# Minibinder design review: a helical site on a bacterial gamma carbonic anhydrase family protein

A tryptophan was the most distinctive residue of this site on the target, a bacterial gamma carbonic anhydrase family protein. It lay on a helical stretch among an alanine and several leucines, with acidic residues toward one end and arginines toward the other.

Target sequence: MPIYSFEGRVPRISPTAYVHPTAVVIGKVYIGEGCYIGPGAVLRGDWGEIVIREGSNVQDNVVIHARPEQVTYLGPDSHVGHAAVLHGCRLEGHVLVGMGSVINDDAVLEEGCVVASGAVVPPRMRVRSRSLVGGIPASEMGRVDEDRDALLWLGTRLYQTLPGRYRKSCSEIGREEAEKAFRAAPDPT

Starting minibinder, 93 residues: GFKESNIDVYLTVLEFFLDRSKRRAKRVKDKKAKKVMESLIEMLSDFLDSEDSKDVKEIEKFYKKLYKFIKKSNVKNSFLDIMARILKMFLNQ

Co-folded model of the target and the binder:
Amino acid sequence: MPIYSFEGRVPRISPTAYVHPTAVVIGKVYIGEGCYIGPGAVLRGDWGEIVIREGSNVQDNVVIHARPEQVTYLGPDSHVGHAAVLHGCRLEGHVLVGMGSVINDDAVLEEGCVVASGAVVPPRMRVRSRSLVGGIPASEMGRVDEDRDALLWLGTRLYQTLPGRYRKSCSEIGREEAEKAFRAAPDPT
Amino acid sequence: GFKESNIDVYLTVLEFFLDRSKRRAKRVKDKKAKKVMESLIEMLSDFLDSEDSKDVKEIEKFYKKLYKFIKKSNVKNSFLDIMARILKMFLNQ
């Protein structure tokens, strides 16, 4: 389990959070209740601090870092898609960061906003509440209406079931066991 | 078919429906849609409080009941449409 202290800074991880064994957590990192930290995520709190509030998901291969004296902050129920990069930014909560996007220093994503997949949010950009932004550099594309907001909430709530389900039902197996399972059942149609 | 291993997921969806129906019913202006949402709140609350919510077969029956109720209402409302689509997605697995 690659969880590290660095220069006396020790990660603080809620007992109810799930941190996948292949995730890397270093130094001053706070992980709140019910968070899901996916495979291959890197949370590096060596220069600055990383705070992940309750109910958030940080999906596979997400990278989070901060400059000295800076806090990268993910507010409650943040939803951070595969391979996103968050550096020195603030998510105020219930924010969707689309897969493969980049959120640069001092950007502020207000509650309920959505960053489209692959977008690059430039430094210091403030994304207003319930706004949809996208592109490189990211610009406002419209509003997050009630229907899209509801679907975001459902997706986030479903991710919030993963910590318990992973603790209970996710275990490492050997290649031989997977090969045995292959032989034991017919091919998918 | 509904799987016992997924009970947490199925209940999370129902709890979500309950929470959102309560929020929407407070603000919806269409009287027909409001009445449908109030009925959904009662159905969801009663089911989630019951012993039936521990039984995967009863959960599946309840998903079907909800879907039929929303469709029979014949009320145009985007939230109700979303609920029906989600219910149908689970029922078609």
């Amino acid at each position: 389990m690659p969880i590290y202290s660095f220069e006396g800074r020790v990660p603080r991880i809620s007992p109810t959070a799930y941190v996948h064994p292949t995730a890397v957590v270093i130094g001053k990192v706070y992980i709140g209740e019910g968070c899901y930290i996916g495979p291959g995520a890197v949370l590096r709190g060596d220069w600055g601090e990383i705070v992940i509030r309750e109910g958030s998901n940080v999906q596979d291969n997400v990278v989070i870092h901060a400059r000295p004296e800076q806090v990268t902050y993910l507010g409650p129920d943040s939803h951070v898609g595969h391979a996103a990069v968050l550096h020195g930014c603030r998510l105020e909560g219930h924010v969707l960061v689309g897969m493969g996007s980049v959120i640069n220093d001092d950007a502020v994503l207000e509650e309920g906003c959505v960053v489209a997949s692959g977008a690059v949010v430039p430094p210091r950009m403030r994304v207003r509440s319930r706004s949809l932004v996208g592109g490189i550099p990211a610009s406002e594309m419209g509003r997050v209406d009630e229907d899209r907001d509801a679907l975001l909430w459902l997706g986030t709530r479903l991710y919030q079931t993963l910590p318990g389900r992973y603790r209970k039902s996710c275990s490492e197996i050997g290649r031989e066991e997977a090969e045995k399972a292959f032989r034991a059942a017919p091919d998918p149609t | 078919g509904f799987k016992e291993s997924n009970i947490d997921v199925y209940l999370t969806v129902l709890e979500f429906f309950l929470d959102r129906s309560k929020r929407r019913a407070k603000r919806v202006k269409d009287k027909k849609a409001k009445k449908v949402m109030e009925s959904l709140i009662e159905m969801l609350s009663d089911f989630l409080d019951s012993e039936d919510s521990k039984d995967v077969k009863e959960i599946e029956k309840f998903y079907k009941k909800l879907y039929k109720f929303i469709k029979k209402s014949n009320v145009k409302n985007s939230f109700l449409d979303i609920m029906a689509r989600i219910l149908k997605m689970f029922l078609n697995q």

All structures and binding effects described here were computed, and it would take experiments to confirm them.

The starting binder met the target with helices 1 and 4. On helix 1, Thr12 rested against the target's Arg157, Leu158 and Thr161, and Phe16 covered the target's Ala150, Trp153 and Leu154. Binder Arg20 lay against the same tryptophan, while Arg24 formed a salt bridge with target Glu146 and a hydrogen bond to its backbone. On helix 4, Ser78 hydrogen-bonded to target Asp147, Ile82 leaned on that aspartate, and Ile86 met target Leu154.

A script chose the replacements. Each mutant was made from, and compared with, the best design at that point, called the parent.

## The margins of the interface

The p.Lys88Leu mutant was flagged as probably indistinguishable from the parent in predicted binding. Position 88 lay on binder helix 4, and neither lysine nor leucine kept any lasting contact with the target. Trading a charge for a hydrophobic group apparently mattered little where neither had a partner across the interface. The replacement was not kept.

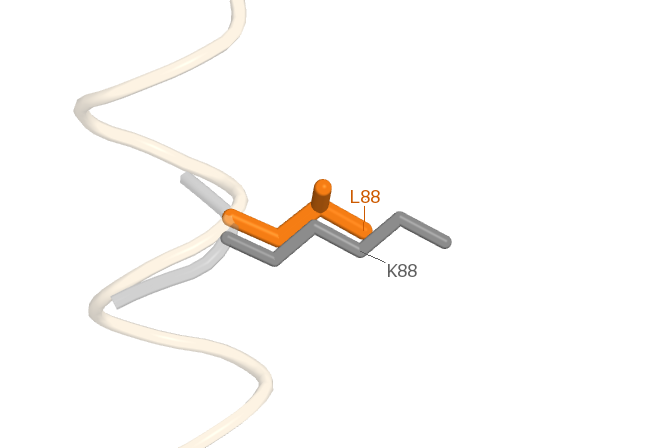
Close-up of p.Lys88Leu, with the old side chain gray and the new one orange; target residues, blue in close-ups, were too distant to be drawn here. Throughout, dashed lines are the polar contacts of just the one model drawn; the discussion ignores those that don't recur across predictions.

Following p.Asn6Met, the binder was predicted to bind the target more strongly. At this position early in helix 1, asparagine and methionine alike only grazed target Arg165, but nearby binder Val9 gained a packing contact with that arginine. Methionine suits a helix better than asparagine does, so it may have steadied this segment and helped the valine settle against the target. This mutant became the parent.

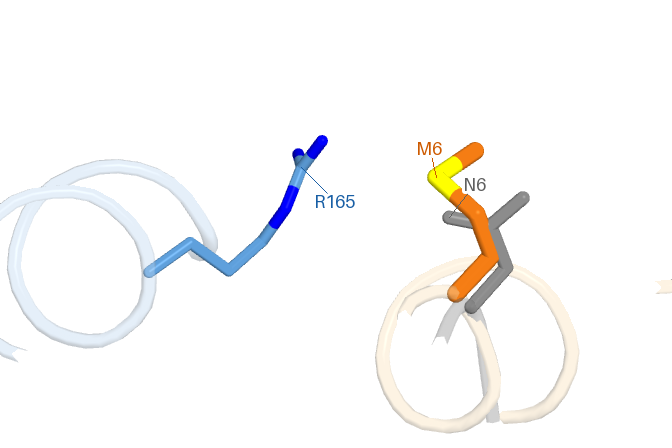
Close-up of p.Asn6Met with target Arg165.

## Helix 1 opposite target Trp153 and Arg165

Benchmarked against the parent, the p.Arg20His mutant ranked higher for predicted binding. The binder's arginine had lain against target Trp153, and histidine kept that contact while also reaching target Ala150. Binder Phe16 meanwhile lost its contact with the tryptophan. A compact, flat ring plausibly fitted between the indole and the small alanine better than a long, flexible side chain had. His20 was carried forward with Met6.

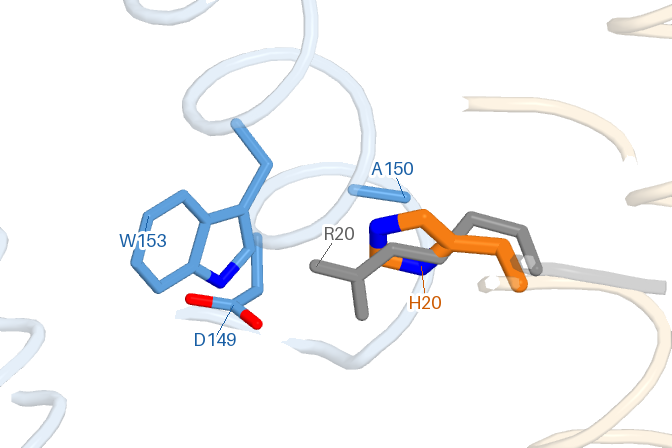
Close-up of p.Arg20His with target Asp149, Ala150 and Trp153.

In the modelled complex, the p.Val9Lys mutant bound less favorably than the parent. Valine on helix 1 had nestled against target Arg165, whereas lysine gave up that contact and only brushed target Leu158. A small hydrophobic group can rest on the aliphatic stem of an arginine, while a lysine brings a like charge toward it. Lost packing and repulsion could both have contributed, and Val9 stayed.

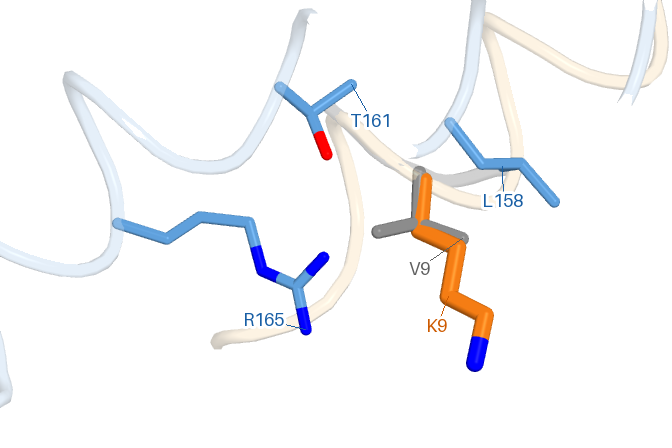
Close-up of p.Val9Lys with target Leu158, Thr161 and Arg165.

Per the model, p.Arg23Lys probably left recognition of the target intact. Binder Arg23, further along helix 1, had made only glancing contact with target Trp153, and lysine made none that persisted. The positive charge was conserved, and the lost contact seemed to have been worth little. The parent was unchanged.

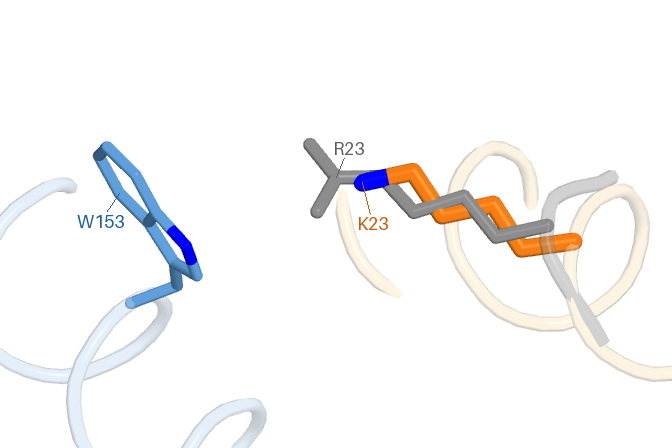
Close-up of p.Arg23Lys with target Trp153.

## The target's acidic end and neighboring leucines

The p.Ile82Asp mutant was flagged in the predictions as probably binding far more loosely than the parent. Isoleucine on helix 4 had packed against target Asp147, but the new aspartate merely skimmed Asp147 and Leu151. On the other helix, binder His20 also lost its contact with target Trp153. The likely cause was a carboxylate placed beside another carboxylate and a leucine, an unfavorable setting that may have shifted the binder as a whole. Ile82 was retained.

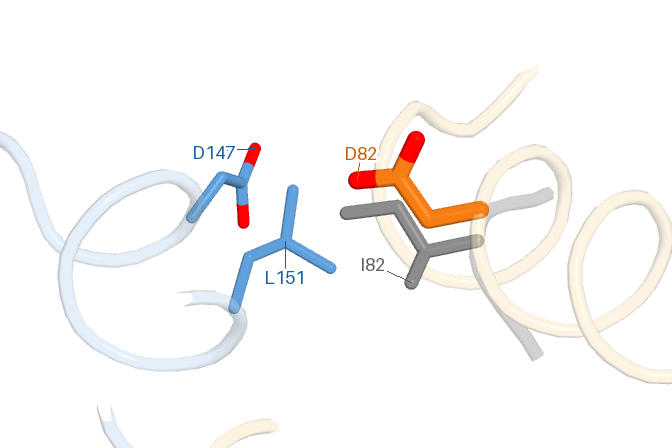
Close-up of p.Ile82Asp with target Asp147 and Leu151.

Following p.Phe16Thr + p.Arg24Gln, the binder was expected to bind much more weakly. Both positions lay on helix 1. Phenylalanine had covered target Ala150 and Leu154, whereas threonine met Leu154 and Arg157. In this parent, binder Arg24 formed salt bridges with target Glu146 and Asp147, packed against Glu146 and hydrogen-bonded to its backbone. Glutamine offered only a hydrogen bond to Glu146. Losing the charge pairing was a plausible explanation, but this mutant alone could not separate the replacements. Neither was kept.

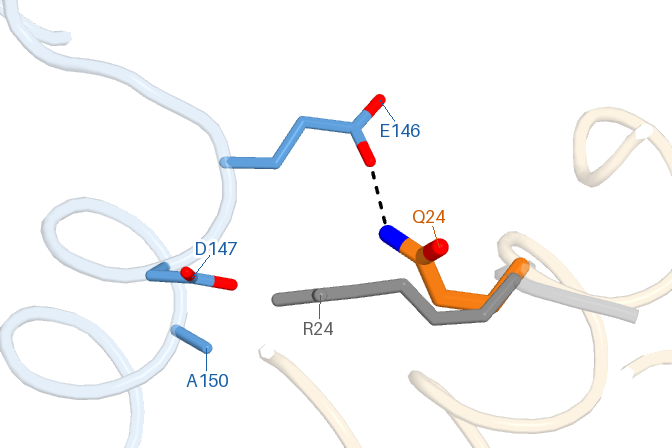
Close-up of p.Arg24Gln with target Glu146, Asp147 and Ala150.

Set against the parent, the p.Ile86Met mutant ranked lower for computed binding. Both side chains reached from helix 4 to pack against target Leu154, so the contacts did not explain the difference. One possibility was that the longer, more flexible methionine cost more to hold in place than a branched side chain while touching nothing new. Ile86 remained.

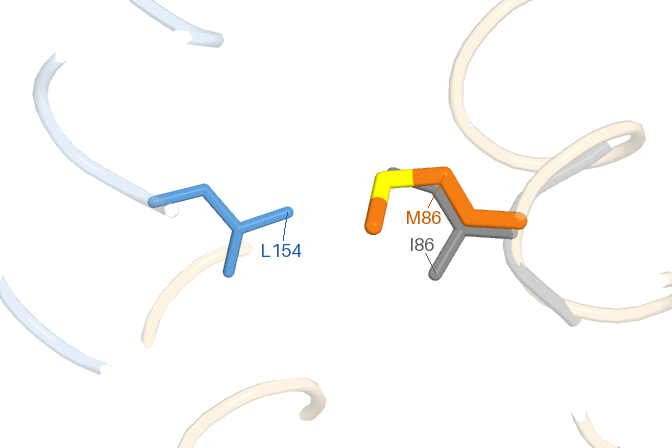
Close-up of p.Ile86Met with target Leu154.

## The start of helix 1 and a binder loop

In the modelled complex, the p.Asp8Pro + p.Val75Ala mutant bound more favorably than the parent. Position 8, on helix 1, only grazed target Thr161 as either aspartate or proline. Position 75, in a loop, had no lasting target contact before or after. The contacts therefore gave no reason for the gain. An effect on the binder's own shape or charge was possible, but neither replacement was tested alone and neither could take the credit. Both joined Met6 and His20 in the new parent.

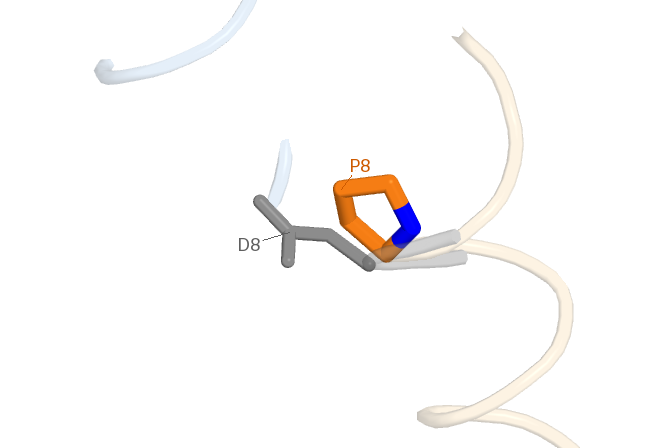
Close-up of p.Asp8Pro, with no target residue near enough to be drawn.

## Helix 4 opposite target Leu154 and Asp147

According to the model, p.Ile86Val probably preserved recognition of the target. In this parent, binder Ile86 made only light contact with target Leu151 and Leu154, and valine packed against Leu154. Valine is shorter than isoleucine but shares its branching next to the backbone. Taken with the methionine result, this suggested that a compact, branched shape suited the position better than extra reach. With no gain, the parent kept Ile86.

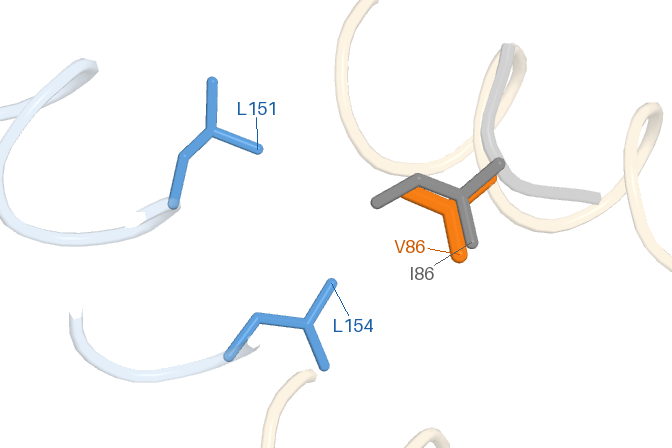
Close-up of p.Ile86Val with target Leu151 and Leu154.

The predictions flagged p.Ser78Leu as probably a far looser binder than the parent. Serine on helix 4 had hydrogen-bonded to target Asp147, and leucine could only press against that residue. A bulky nonpolar group can screen a carboxylate from water without supplying a polar partner, which may be why contact alone was such a poor substitute. Ser78 was retained.

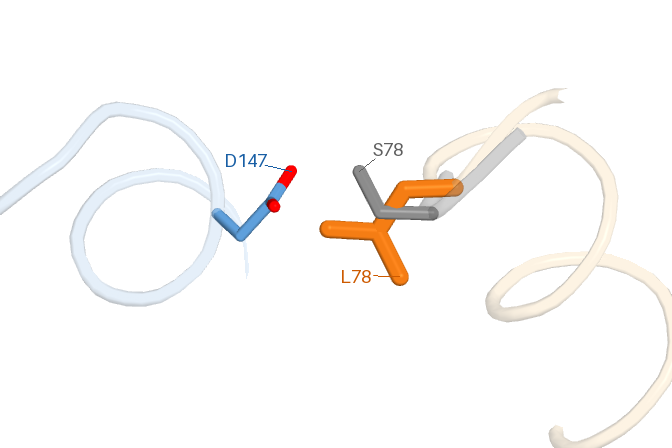
Close-up of p.Ser78Leu with target Asp147.

## The target surface from Glu146 to Leu154

Following p.Arg24Leu + p.Phe79Gly, predicted binding was much weaker. Leucine on helix 1 had no steady partner, so the arginine's salt bridges to target Glu146 and Asp147 disappeared, along with its packing and backbone hydrogen bond at Glu146. On helix 4, Phe79 had lightly touched target Asp147 and Ala150, and glycine brushed only Asp147. Binder His20 also came away from target Ala150 and Trp153. The result again fitted a need for arginine at position 24, but glycine could also have loosened helix 4 or the binder's core. Both replacements were dropped.

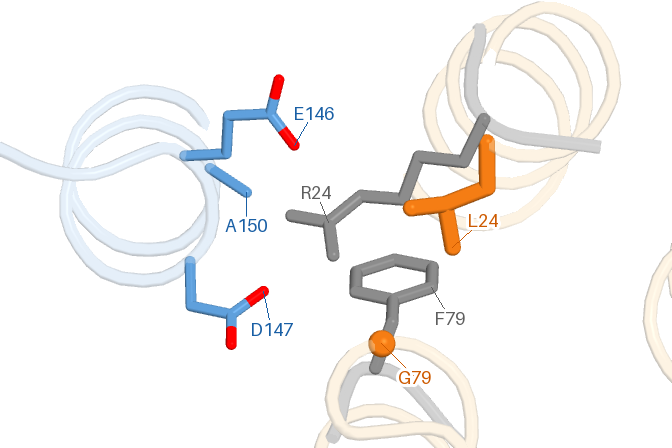
Close-up of p.Arg24Leu + p.Phe79Gly with target Glu146, Asp147 and Ala150.

Benchmarked against the parent, p.Phe16Thr on its own ranked about equally for predicted binding. Threonine on helix 1 gave up the contact with target Ala150 but still packed against Leu154, so an aromatic ring appeared unnecessary. This pointed to p.Arg24Gln as the main liability in the earlier pairing with p.Phe16Thr, although the parent had changed since then and the two replacements might have interacted. Phe16 stayed.

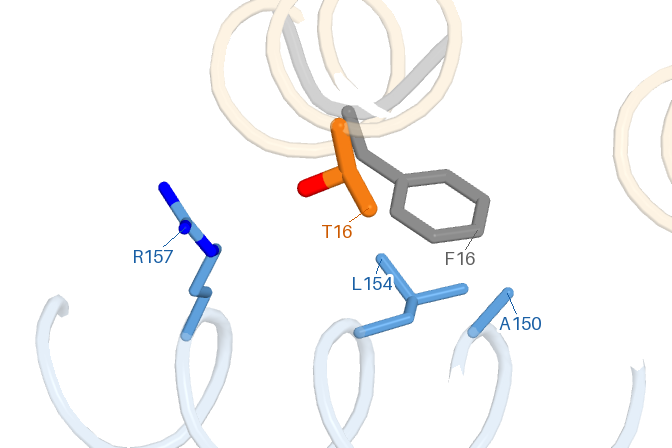
Close-up of p.Phe16Thr with target Ala150, Leu154 and Arg157.

In the computed complex, the p.Phe16Ser + p.Arg27Ile mutant bound far less favorably than the parent. Where phenylalanine had covered target Ala150 and Leu154, serine scarcely reached Leu154. Binder Arg27, also on helix 1, had formed a salt bridge with target Glu146, which isoleucine only grazed. Binder Arg24 lost its own salt bridge and backbone hydrogen bond to Glu146 as well, and a new contact between binder Ile82 and target Leu151 did not compensate. Disrupted pairing at the acidic end was a likely cause. However, serine lacks threonine's methyl group, so lost packing at position 16 could also have mattered. Neither replacement was kept.

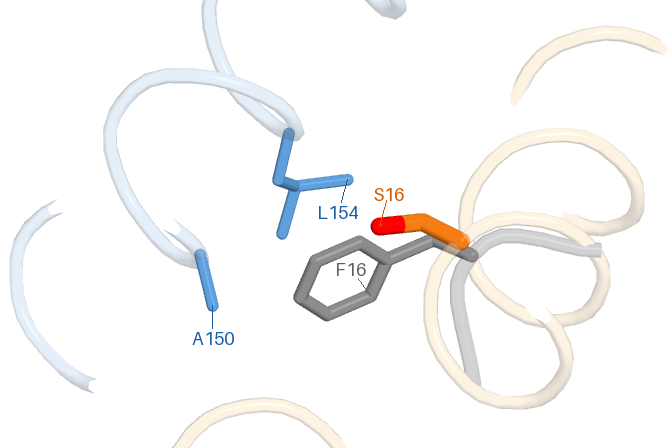
Close-up of p.Phe16Ser with target Ala150 and Leu154.

Per the model, p.Arg23Ser probably left recognition of the target as it was. The faint contact between this helix 1 arginine and target Trp153 vanished, as it had with lysine. Since serine also removed the charge and most of the side chain, position 23 seemed to need neither. The parent was retained.

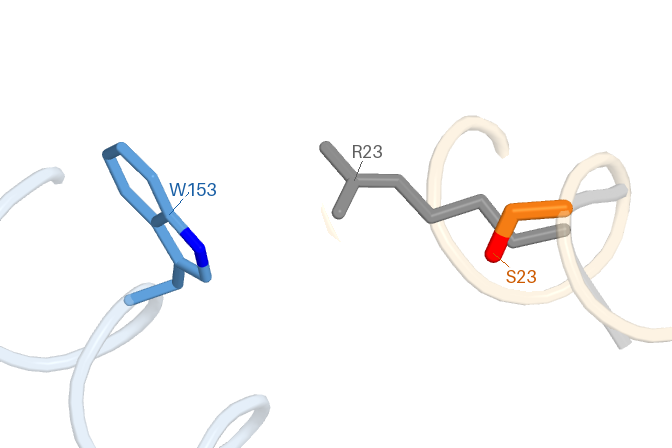
Close-up of p.Arg23Ser with target Trp153.

## The whole interface

The best design carried p.Asn6Met + p.Asp8Pro + p.Arg20His + p.Val75Ala. It ranked far above the starting design for predicted binding, and its interface was modelled with confidence.

Final sequence: GFKESMIPVYLTVLEFFLDHSKRRAKRVKDKKAKKVMESLIEMLSDFLDSEDSKDVKEIEKFYKKLYKFIKKSNAKNSFLDIMARILKMFLNQ

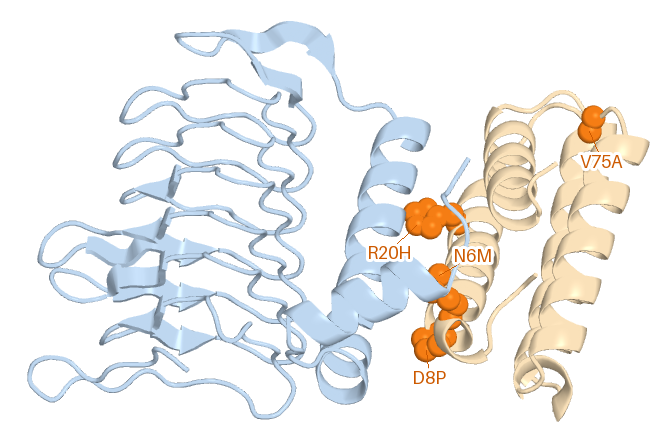
The whole final complex, with the target pale blue, the binder pale orange and the side chains that differ from the start as orange spheres.

At the target's acidic end, the predictions favored positive charge and hydrogen-bond donors. Binder Arg24 paired with Glu146 and Asp147, Arg27 paired with Glu146, and the small hydroxyl side chain of Ser78 bonded to Asp147, with hydrophobic Ile82 packed alongside. The evidence for Ser78 and Ile82 came from single replacements, whereas that for the arginines came from double mutants and was less certain.

Across the middle of the site, the predictions favored close packing: a histidine ring at binder position 20 against target Ala150 and Trp153, phenylalanine or threonine at 16 against target Leu154, and isoleucine or valine at 86 near that leucine. At the basic end, they favored valine at 9 against target Arg165, with methionine nearby at 6. Binder Thr12 kept its contacts with target Arg157, Leu158 and Thr161 but was never varied. Binder Pro8 and Ala75 were supported only as a pair, and positions 23 and 88 tolerated what was tried.

The changes to avoid, on these predictions, were a like charge facing the target at binder position 9 or 82, a bulky nonpolar group at 78, methionine at 86, and combinations that stripped an arginine from position 24 or 27.